The target was competence/damage-inducible protein CinA from Chitinivibrio alkaliphilus: MHEDRDRLIAVCDCHGESIGVAESCTGGLLGELLTEKAGASAWFRGGVIAYDNDVKEQLLSVPSHILARHGAVSRETAMFMASGVQRLLSVRCSMAVSGVAGPGGAVAGKPVGTVCIAAATMNQIVSRSYYFYGNRRRVRLCAAREAFRLLLFLLPSPR

The starting binder was a nanobody, numbered here sequentially along its chain: QVQLVESGGGLVQAGGSLRLSCAASGFTFRNFYVAWYRQAPGKEREWVAAIIPFGGEIKYADSVKGRFTISRDNAKNTVYLQMNSLKPEDTAVYYCYVLGIGSYWGQGTQVTVSA

A model of the two together, with the target as the first chain:
Amino acid sequence: MHEDRDRLIAVCDCHGESIGVAESCTGGLLGELLTEKAGASAWFRGGVIAYDNDVKEQLLSVPSHILARHGAVSRETAMFMASGVQRLLSVRCSMAVSGVAGPGGAVAGKPVGTVCIAAATMNQIVSRSYYFYGNRRRVRLCAAREAFRLLLFLLPSPR
Amino acid sequence: QVQLVESGGGLVQAGGSLRLSCAASGFTFRNFYVAWYRQAPGKEREWVAAIIPFGGEIKYADSVKGRFTISRDNAKNTVYLQMNSLKPEDTAVYYCYVLGIGSYWGQGTQVTVSA
């Protein structure tokens, strides 16, 4: 966890990147982890806790047909959330997390532990679907780690 | 500057085929969510097909499954919609769409399917 976060921070410092986050099931955990060390204002602009679908639509411009067709927990919704927070906060990079942390909230085809994560840069956007074992806290922590790893995948190494 | 240019629309008889193209400049299709939408007169714009970046998974609206094929040519930075077994209800303006930092739309190309 902290290694992936600290590596992401180092890349942002090295390359002048800015980060915004869009969080559903993580409920603010990405923001907490990214601001845990002093100096975050140099690269972290903020985020949106888009827990309700209306917030995804109104603040992050996730289209209603995307939510209706693919659900709130989908790679498509995560990508629209990531793009939405990039535009809203004028950041170069973003991460978005939407999932079922449990113990309830499963829907057909998306059991507890299902999490979709997107990461975006100026040049590309990607998303993946993950399944995490464990309780609500474990799922949220794993989602945060994989969000950091996914964005790191898109960025050049620090040098 | 991002630009999307559609082509390949036209008039075709029911049962026929058309291939739509969307050429892009100012970005690379491979790196983004890319979709085709359509809008029939008096109706809302409707999602038709999409390519998910990373892994390239393709999804279709139920109304076009088995008849339409979305594809991407990375060397030409172009997205296609192959439309087979066309029906009069497929008549619409077809739009290329990209999700980048916000939404980007082409100007549209008219497809008209006569009975």

The site comprised a helical face of the target, from His65 to Arg87, and a neighbouring loop and strand around Met122 to Val126. It offered a hydrophobic patch at Met79 and Phe80, with charged Arg75 and Glu76 nearby. All structures and binding effects were computed from modelled interfaces, not measured. Each design was built on the best one so far, called the reference.

## Design 1: positions 58 and 103

Binder Ile58 was changed to Thr and Ser103 to Gln; neither had touched the target consistently. Binding was predicted to strengthen, and both changes were kept. Gln103 hydrogen-bonded to the backbone of target Ser61 and lay against Phe80, while Thr58 made no lasting contact. Glutamine's longer reach may explain the gain, although neither change was tested alone.

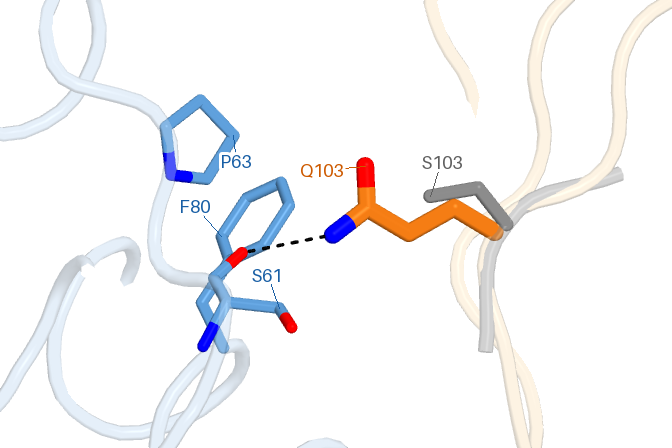
Ser103 to Gln, with the old side chain gray, the new one orange, and target Ser61, Pro63 and Phe80 blue. In every panel, a dashed line is a polar contact in that particular model; the text counts only contacts that most of the models share.

## Design 2: positions 33 and 57

Tyr33, which rested on target Met79 and Phe80, was changed to Ser, and Glu57, salt-bridged to target Arg75, to Phe. Predicted binding was severely impaired, and the pair was discarded. No reliable binding arrangement emerged. Removing both aromatic packing and a charge pair probably cost too much.

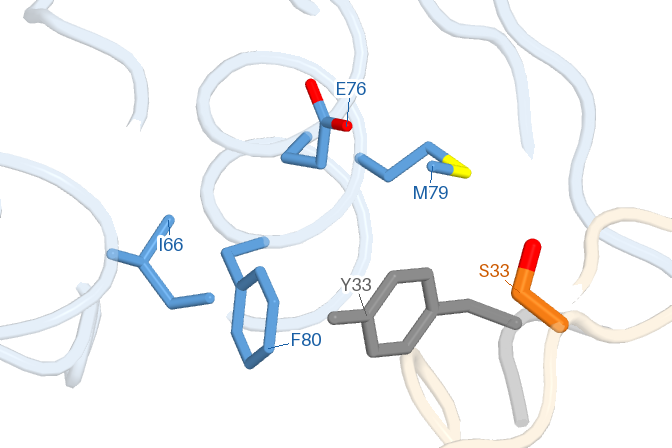
Tyr33 to Ser, overlaid on the reference pose beside target Ile66, Glu76, Met79 and Phe80.

## Design 3: position 100

Gly100, whose backbone hydrogen-bonded to target Ser83, was changed to Ala. The nanobody was expected to bind about as tightly, so Gly stayed. The bond persisted, presumably because it did not depend on a side chain.

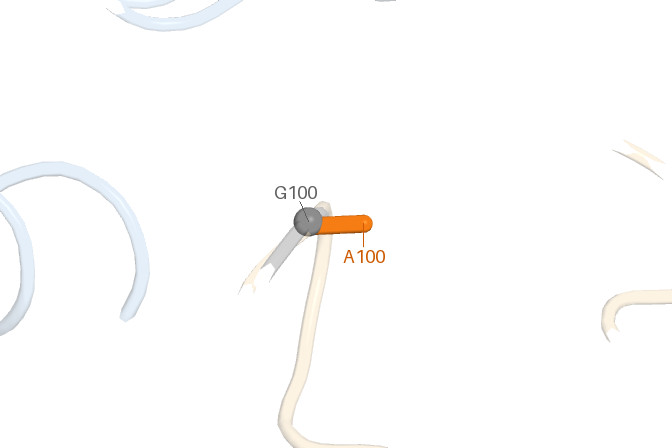
Gly100 to Ala, with no target residue close enough to draw.

## Design 4: positions 32 and 59

Phe32 to Tyr was combined with Lys59 to Pro. Phe32 had lain along target Asn123, Gln124 and Ile125, and Lys59 had formed a salt bridge with target Glu76. Binding was predicted to weaken sharply, and neither change was kept. The binder could not be placed with confidence. Proline removed a charge and may have distorted the binder's strand, but tyrosine's hydroxyl could also have contributed.

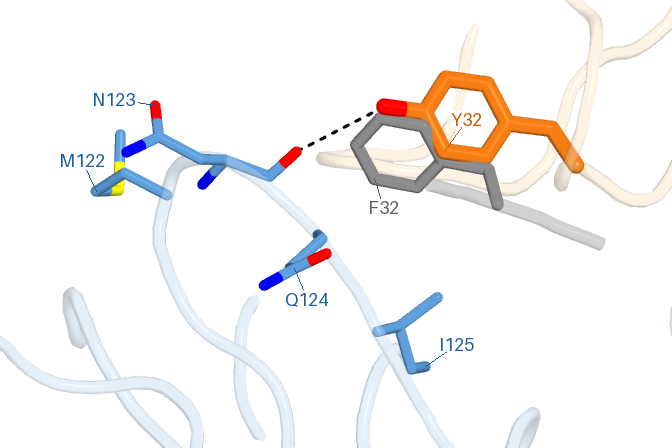
Phe32 to Tyr beside target Met122, Asn123, Gln124 and Ile125.

## Design 5: positions 31 and 59

Asn31 was changed to Gln and Lys59 to Glu. Asn31 had touched target Gln124 and hydrogen-bonded to the backbone of Asn123 and Ile125, while Lys59 had paired with target Glu76. Modelled binding was greatly impaired, and the reference stood. The binder shifted: Gln31 had no stable partner, and Glu59 engaged target Arg69 and His70. Binder Tyr33 also left target Met79 for His65 and Ile66. Repulsion from target Glu76, a poor fit of the longer amide, or both may have driven the move.

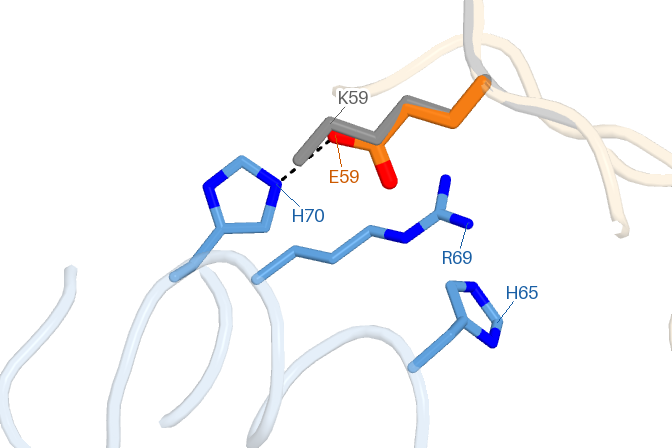
Lys59 to Glu near target His65, Arg69 and His70, with the old binder overlaid on the new pose.

## Design 6: positions 33, 97 and 101

The changes were Tyr33 to Glu, Tyr97 to Val and Ile101 to Asn. On the target, both tyrosines had contacted Phe80, the first also Met79, and the isoleucine Gln86 and Met122. The design was expected to bind far less tightly and was dropped. It gave no dependable pose, plausibly because smaller or polar residues covered the hydrophobic surfaces poorly.

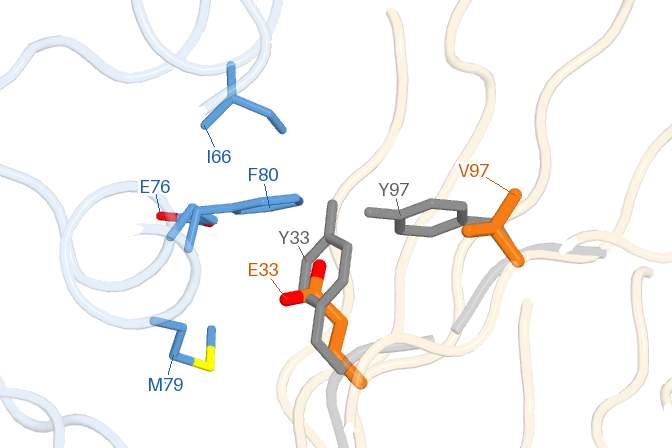
Tyr33 to Glu and Tyr97 to Val, overlaid on the reference pose near target Met79 and Phe80.

## Design 7: positions 32 and 101

Phe32, lying along target Asn123 to Ile125, was changed to Ile, and Ile101, against target Gln86 and Met122, to Phe. Binding was predicted to weaken, and both were rejected. Ile32 only grazed its partners, and binder Asn31 traded its hydrogen bond to the target's Asn123 backbone for one to Gln124. Phe101 added contact with target Arg87, so looser packing at position 32 seemed the likelier cause.

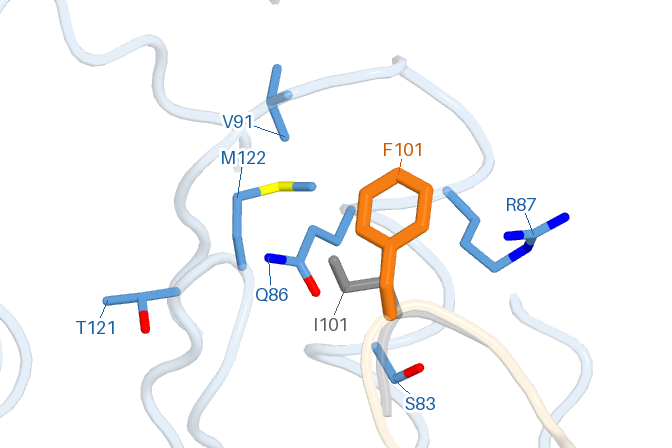
Ile101 to Phe near target Gln86, Arg87 and Met122.

## Design 8: position 32

Phe32, with the same target partners, was changed alone to Asn. Computed binding was impaired, so Phe remained. Asn32 scarcely reached the target, and Asn31 again lost its bond to target Asn123. The ring probably both filled this space and positioned its neighbour.

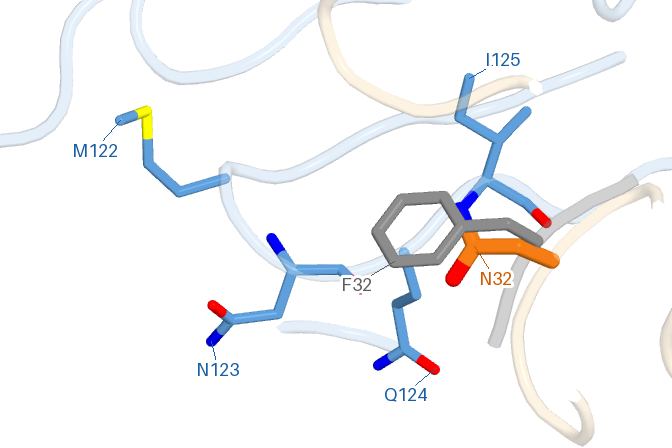
Phe32 to Asn beside target Met122, Asn123, Gln124 and Ile125.

## Design 9: position 101

Ile101, in contact with target Gln86 and Met122, was changed to Val. This design was expected to bind more tightly and became the reference. Val101 kept both partners, while binder Gln103 lost contact with target Phe80. The shorter side chain may have fitted more easily, but the contacts did not explain the gain.

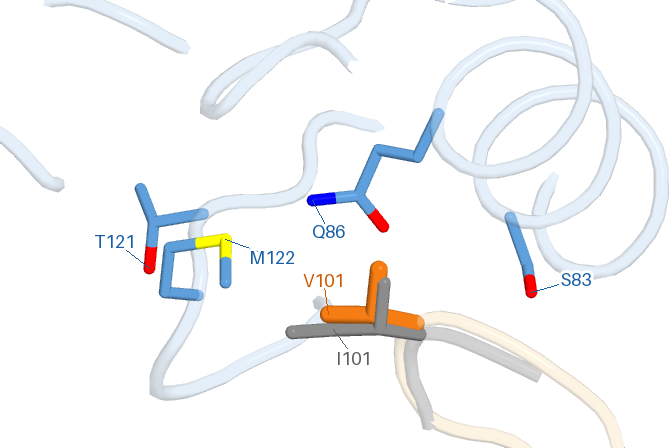
Ile101 to Val near target Ser83, Gln86 and Met122.

## Design 10: position 55

Gly55, which had no regular target partner, was changed to Asp. Binding was predicted to strengthen, and Asp55 was carried forward. It formed a salt bridge with target Arg75, already paired with binder Glu57. Arginine can engage more than one carboxylate, which probably accounted for the benefit.

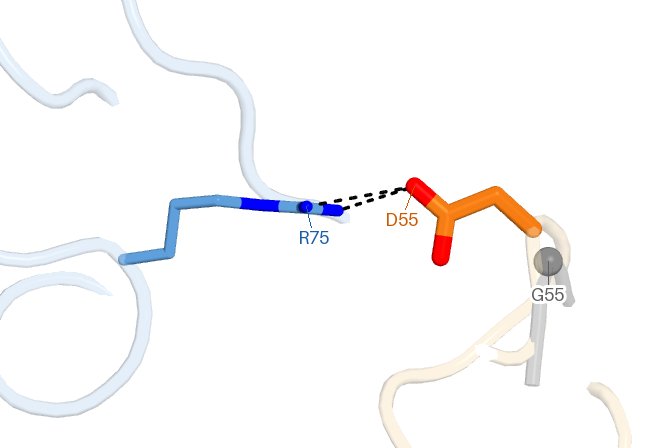
Gly55 to Asp beside target Arg75.

## Design 11: position 30

Arg30, which made no lasting target contact, was changed to Ser. Predicted binding was preserved, and the reference stood. Ser30 likewise stayed off the interface, suggesting that this side chain mattered little.

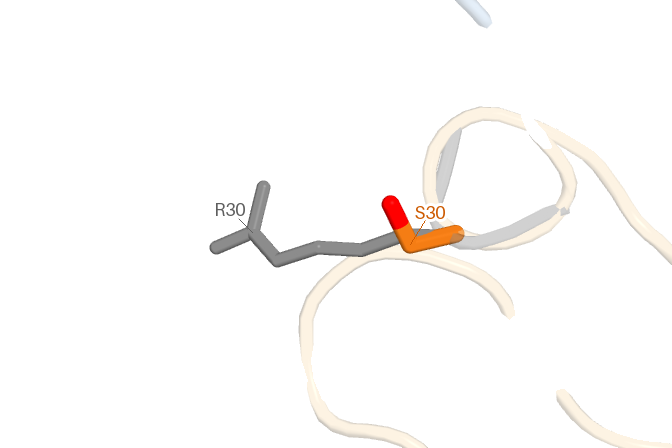
Arg30 to Ser, with no target residue near enough to show.

## Design 12: position 28

Thr28, also without a consistent partner, was changed to Leu. The nanobody was expected to bind about as tightly, and Thr was retained. Leu28 apparently found no target surface to pack against.

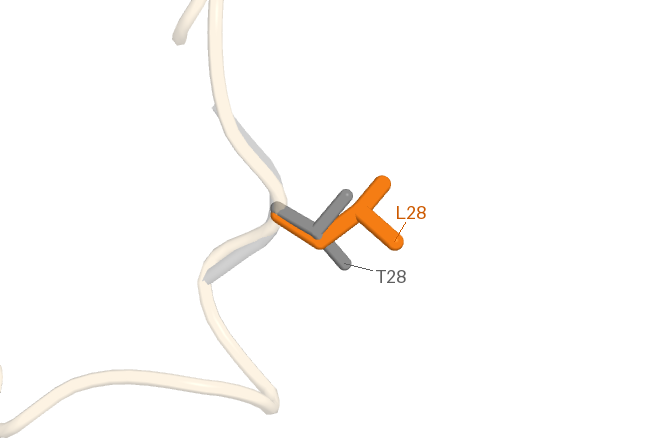
Thr28 to Leu, with no target residue within drawing range.

## Design 13: positions 30, 52 and 100

Arg30 to Ser and Gly100 to Ala were combined with Ile52 to Asp. Arg30 had been free, the Gly100 backbone had bonded to target Ser83, and Ile52 had touched target Glu76. Binding was predicted to remain much the same, and none was adopted. Ser30 stayed free, Ala100 kept the bond, and Asp52 formed a salt bridge with target Arg75. Lost packing may have offset the new bridge, or that arginine already had enough acidic partners.

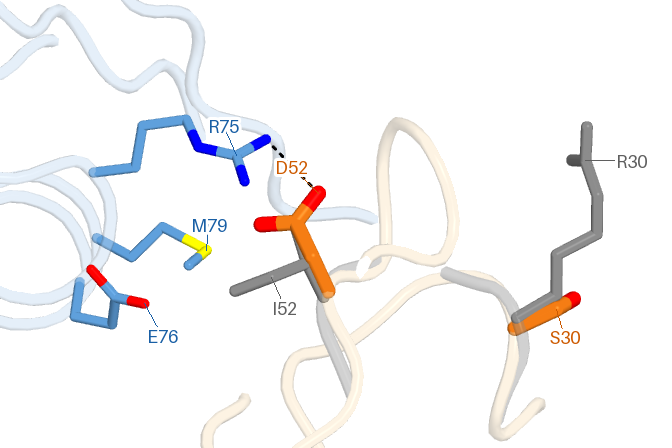
Ile52 to Asp and Arg30 to Ser, with target Arg75, Glu76 and Met79.

## Design 14: position 32

Phe32, now resting on target Asn123 and Gln124, was changed to Val. Modelled binding was impaired, and the change was discarded. Val32 merely brushed target Asn123 and Ile125, and Asn31 once more lost its bond to target Asn123. Hydrophobicity without the ring's size appeared insufficient.

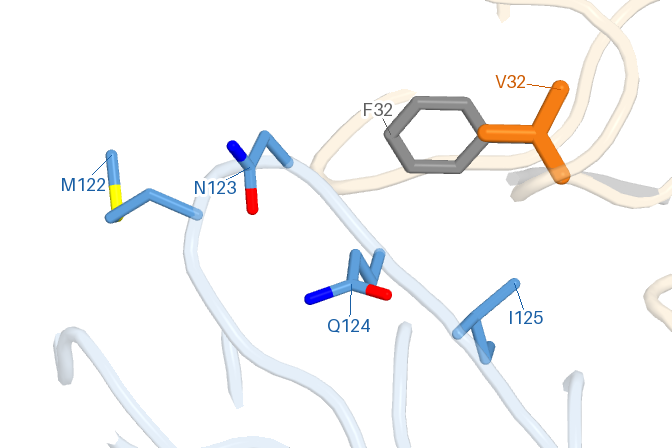
Phe32 to Val beside target Met122, Asn123, Gln124 and Ile125.

## Design 15: positions 29, 34 and 102

The changes were Phe29 to Val, Val34 to Met and Gly102 to Asn. The first two had lacked stable target contacts, and Gly102 had grazed target Arg87. The design was expected to bind more tightly and became the reference. The new residues added no contacts, but binder Val101 gained backbone hydrogen bonds to target Ser83 and Arg87 and packing against Gln86. This suggested a subtle adjustment of the CDR3 loop, attributable to no single change.

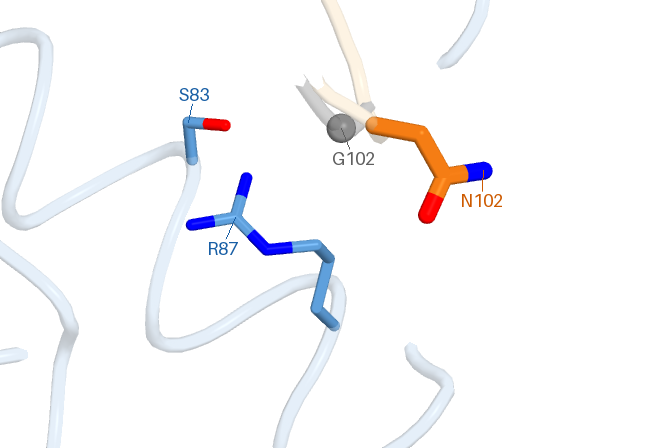
Gly102 to Asn near target Ser83 and Arg87.

## Design 16: position 101

Val101, which held those bonds and touched target Gln86 and Met122, was changed to Ala. Binding was predicted to stay about level, so Val remained. Ala101 kept only the Met122 contact, while binder Gln103 settled against target Arg87, possibly compensating.

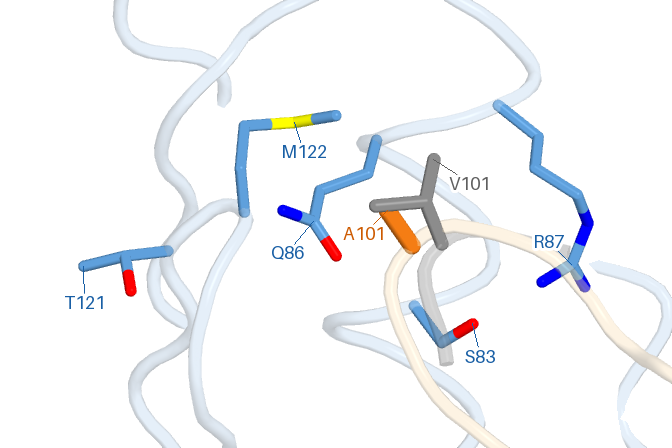
Val101 to Ala near target Ser83, Gln86, Arg87 and Met122.

## The final design and the target's preferences

Design 15 was the best overall, with far better predicted binding than the start: QVQLVESGGGLVQAGGSLRLSCAASGFTVRNFYMAWYRQAPGKEREWVAAIIPFDGETKYADSVKGRFTISRDNAKNTVYLQMNSLKPEDTAVYYCYVLGVNQYWGQGTQVTVSA

It carried Phe29 to Val, Val34 to Met, Gly55 to Asp, Ile58 to Thr, Ile101 to Val, Gly102 to Asn and Ser103 to Gln.

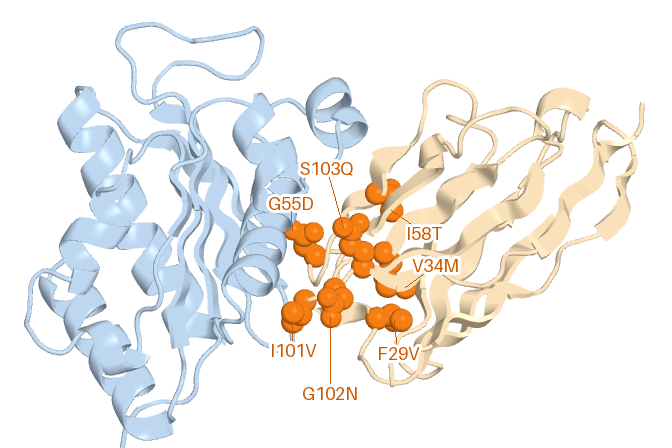
The final complex, with the target pale blue, the binder pale orange and side chains differing from the start as orange spheres.

The predictions favored keeping binder Tyr33, Tyr97 and Leu99 over the target's Met79 and Phe80 patch, although their separate contributions were not isolated. Framework Tyr37 and Trp47, never varied, covered the target around His65. Along target Asn123 to Ile125, the preferred arrangement was a hydrogen-bonding Asn31 beside Phe32. Charges were best matched by acidic residues at 55 and 57 facing target Arg75, and Lys59 facing target Glu76. Position 101 suited a small nonpolar side chain against target Met122, while the substitutions tried at 28, 30 and 100 made little difference.

The predictions disfavored smaller residues at 32, and combinations that stripped aromatic cover from the hydrophobic patch or replaced Lys59.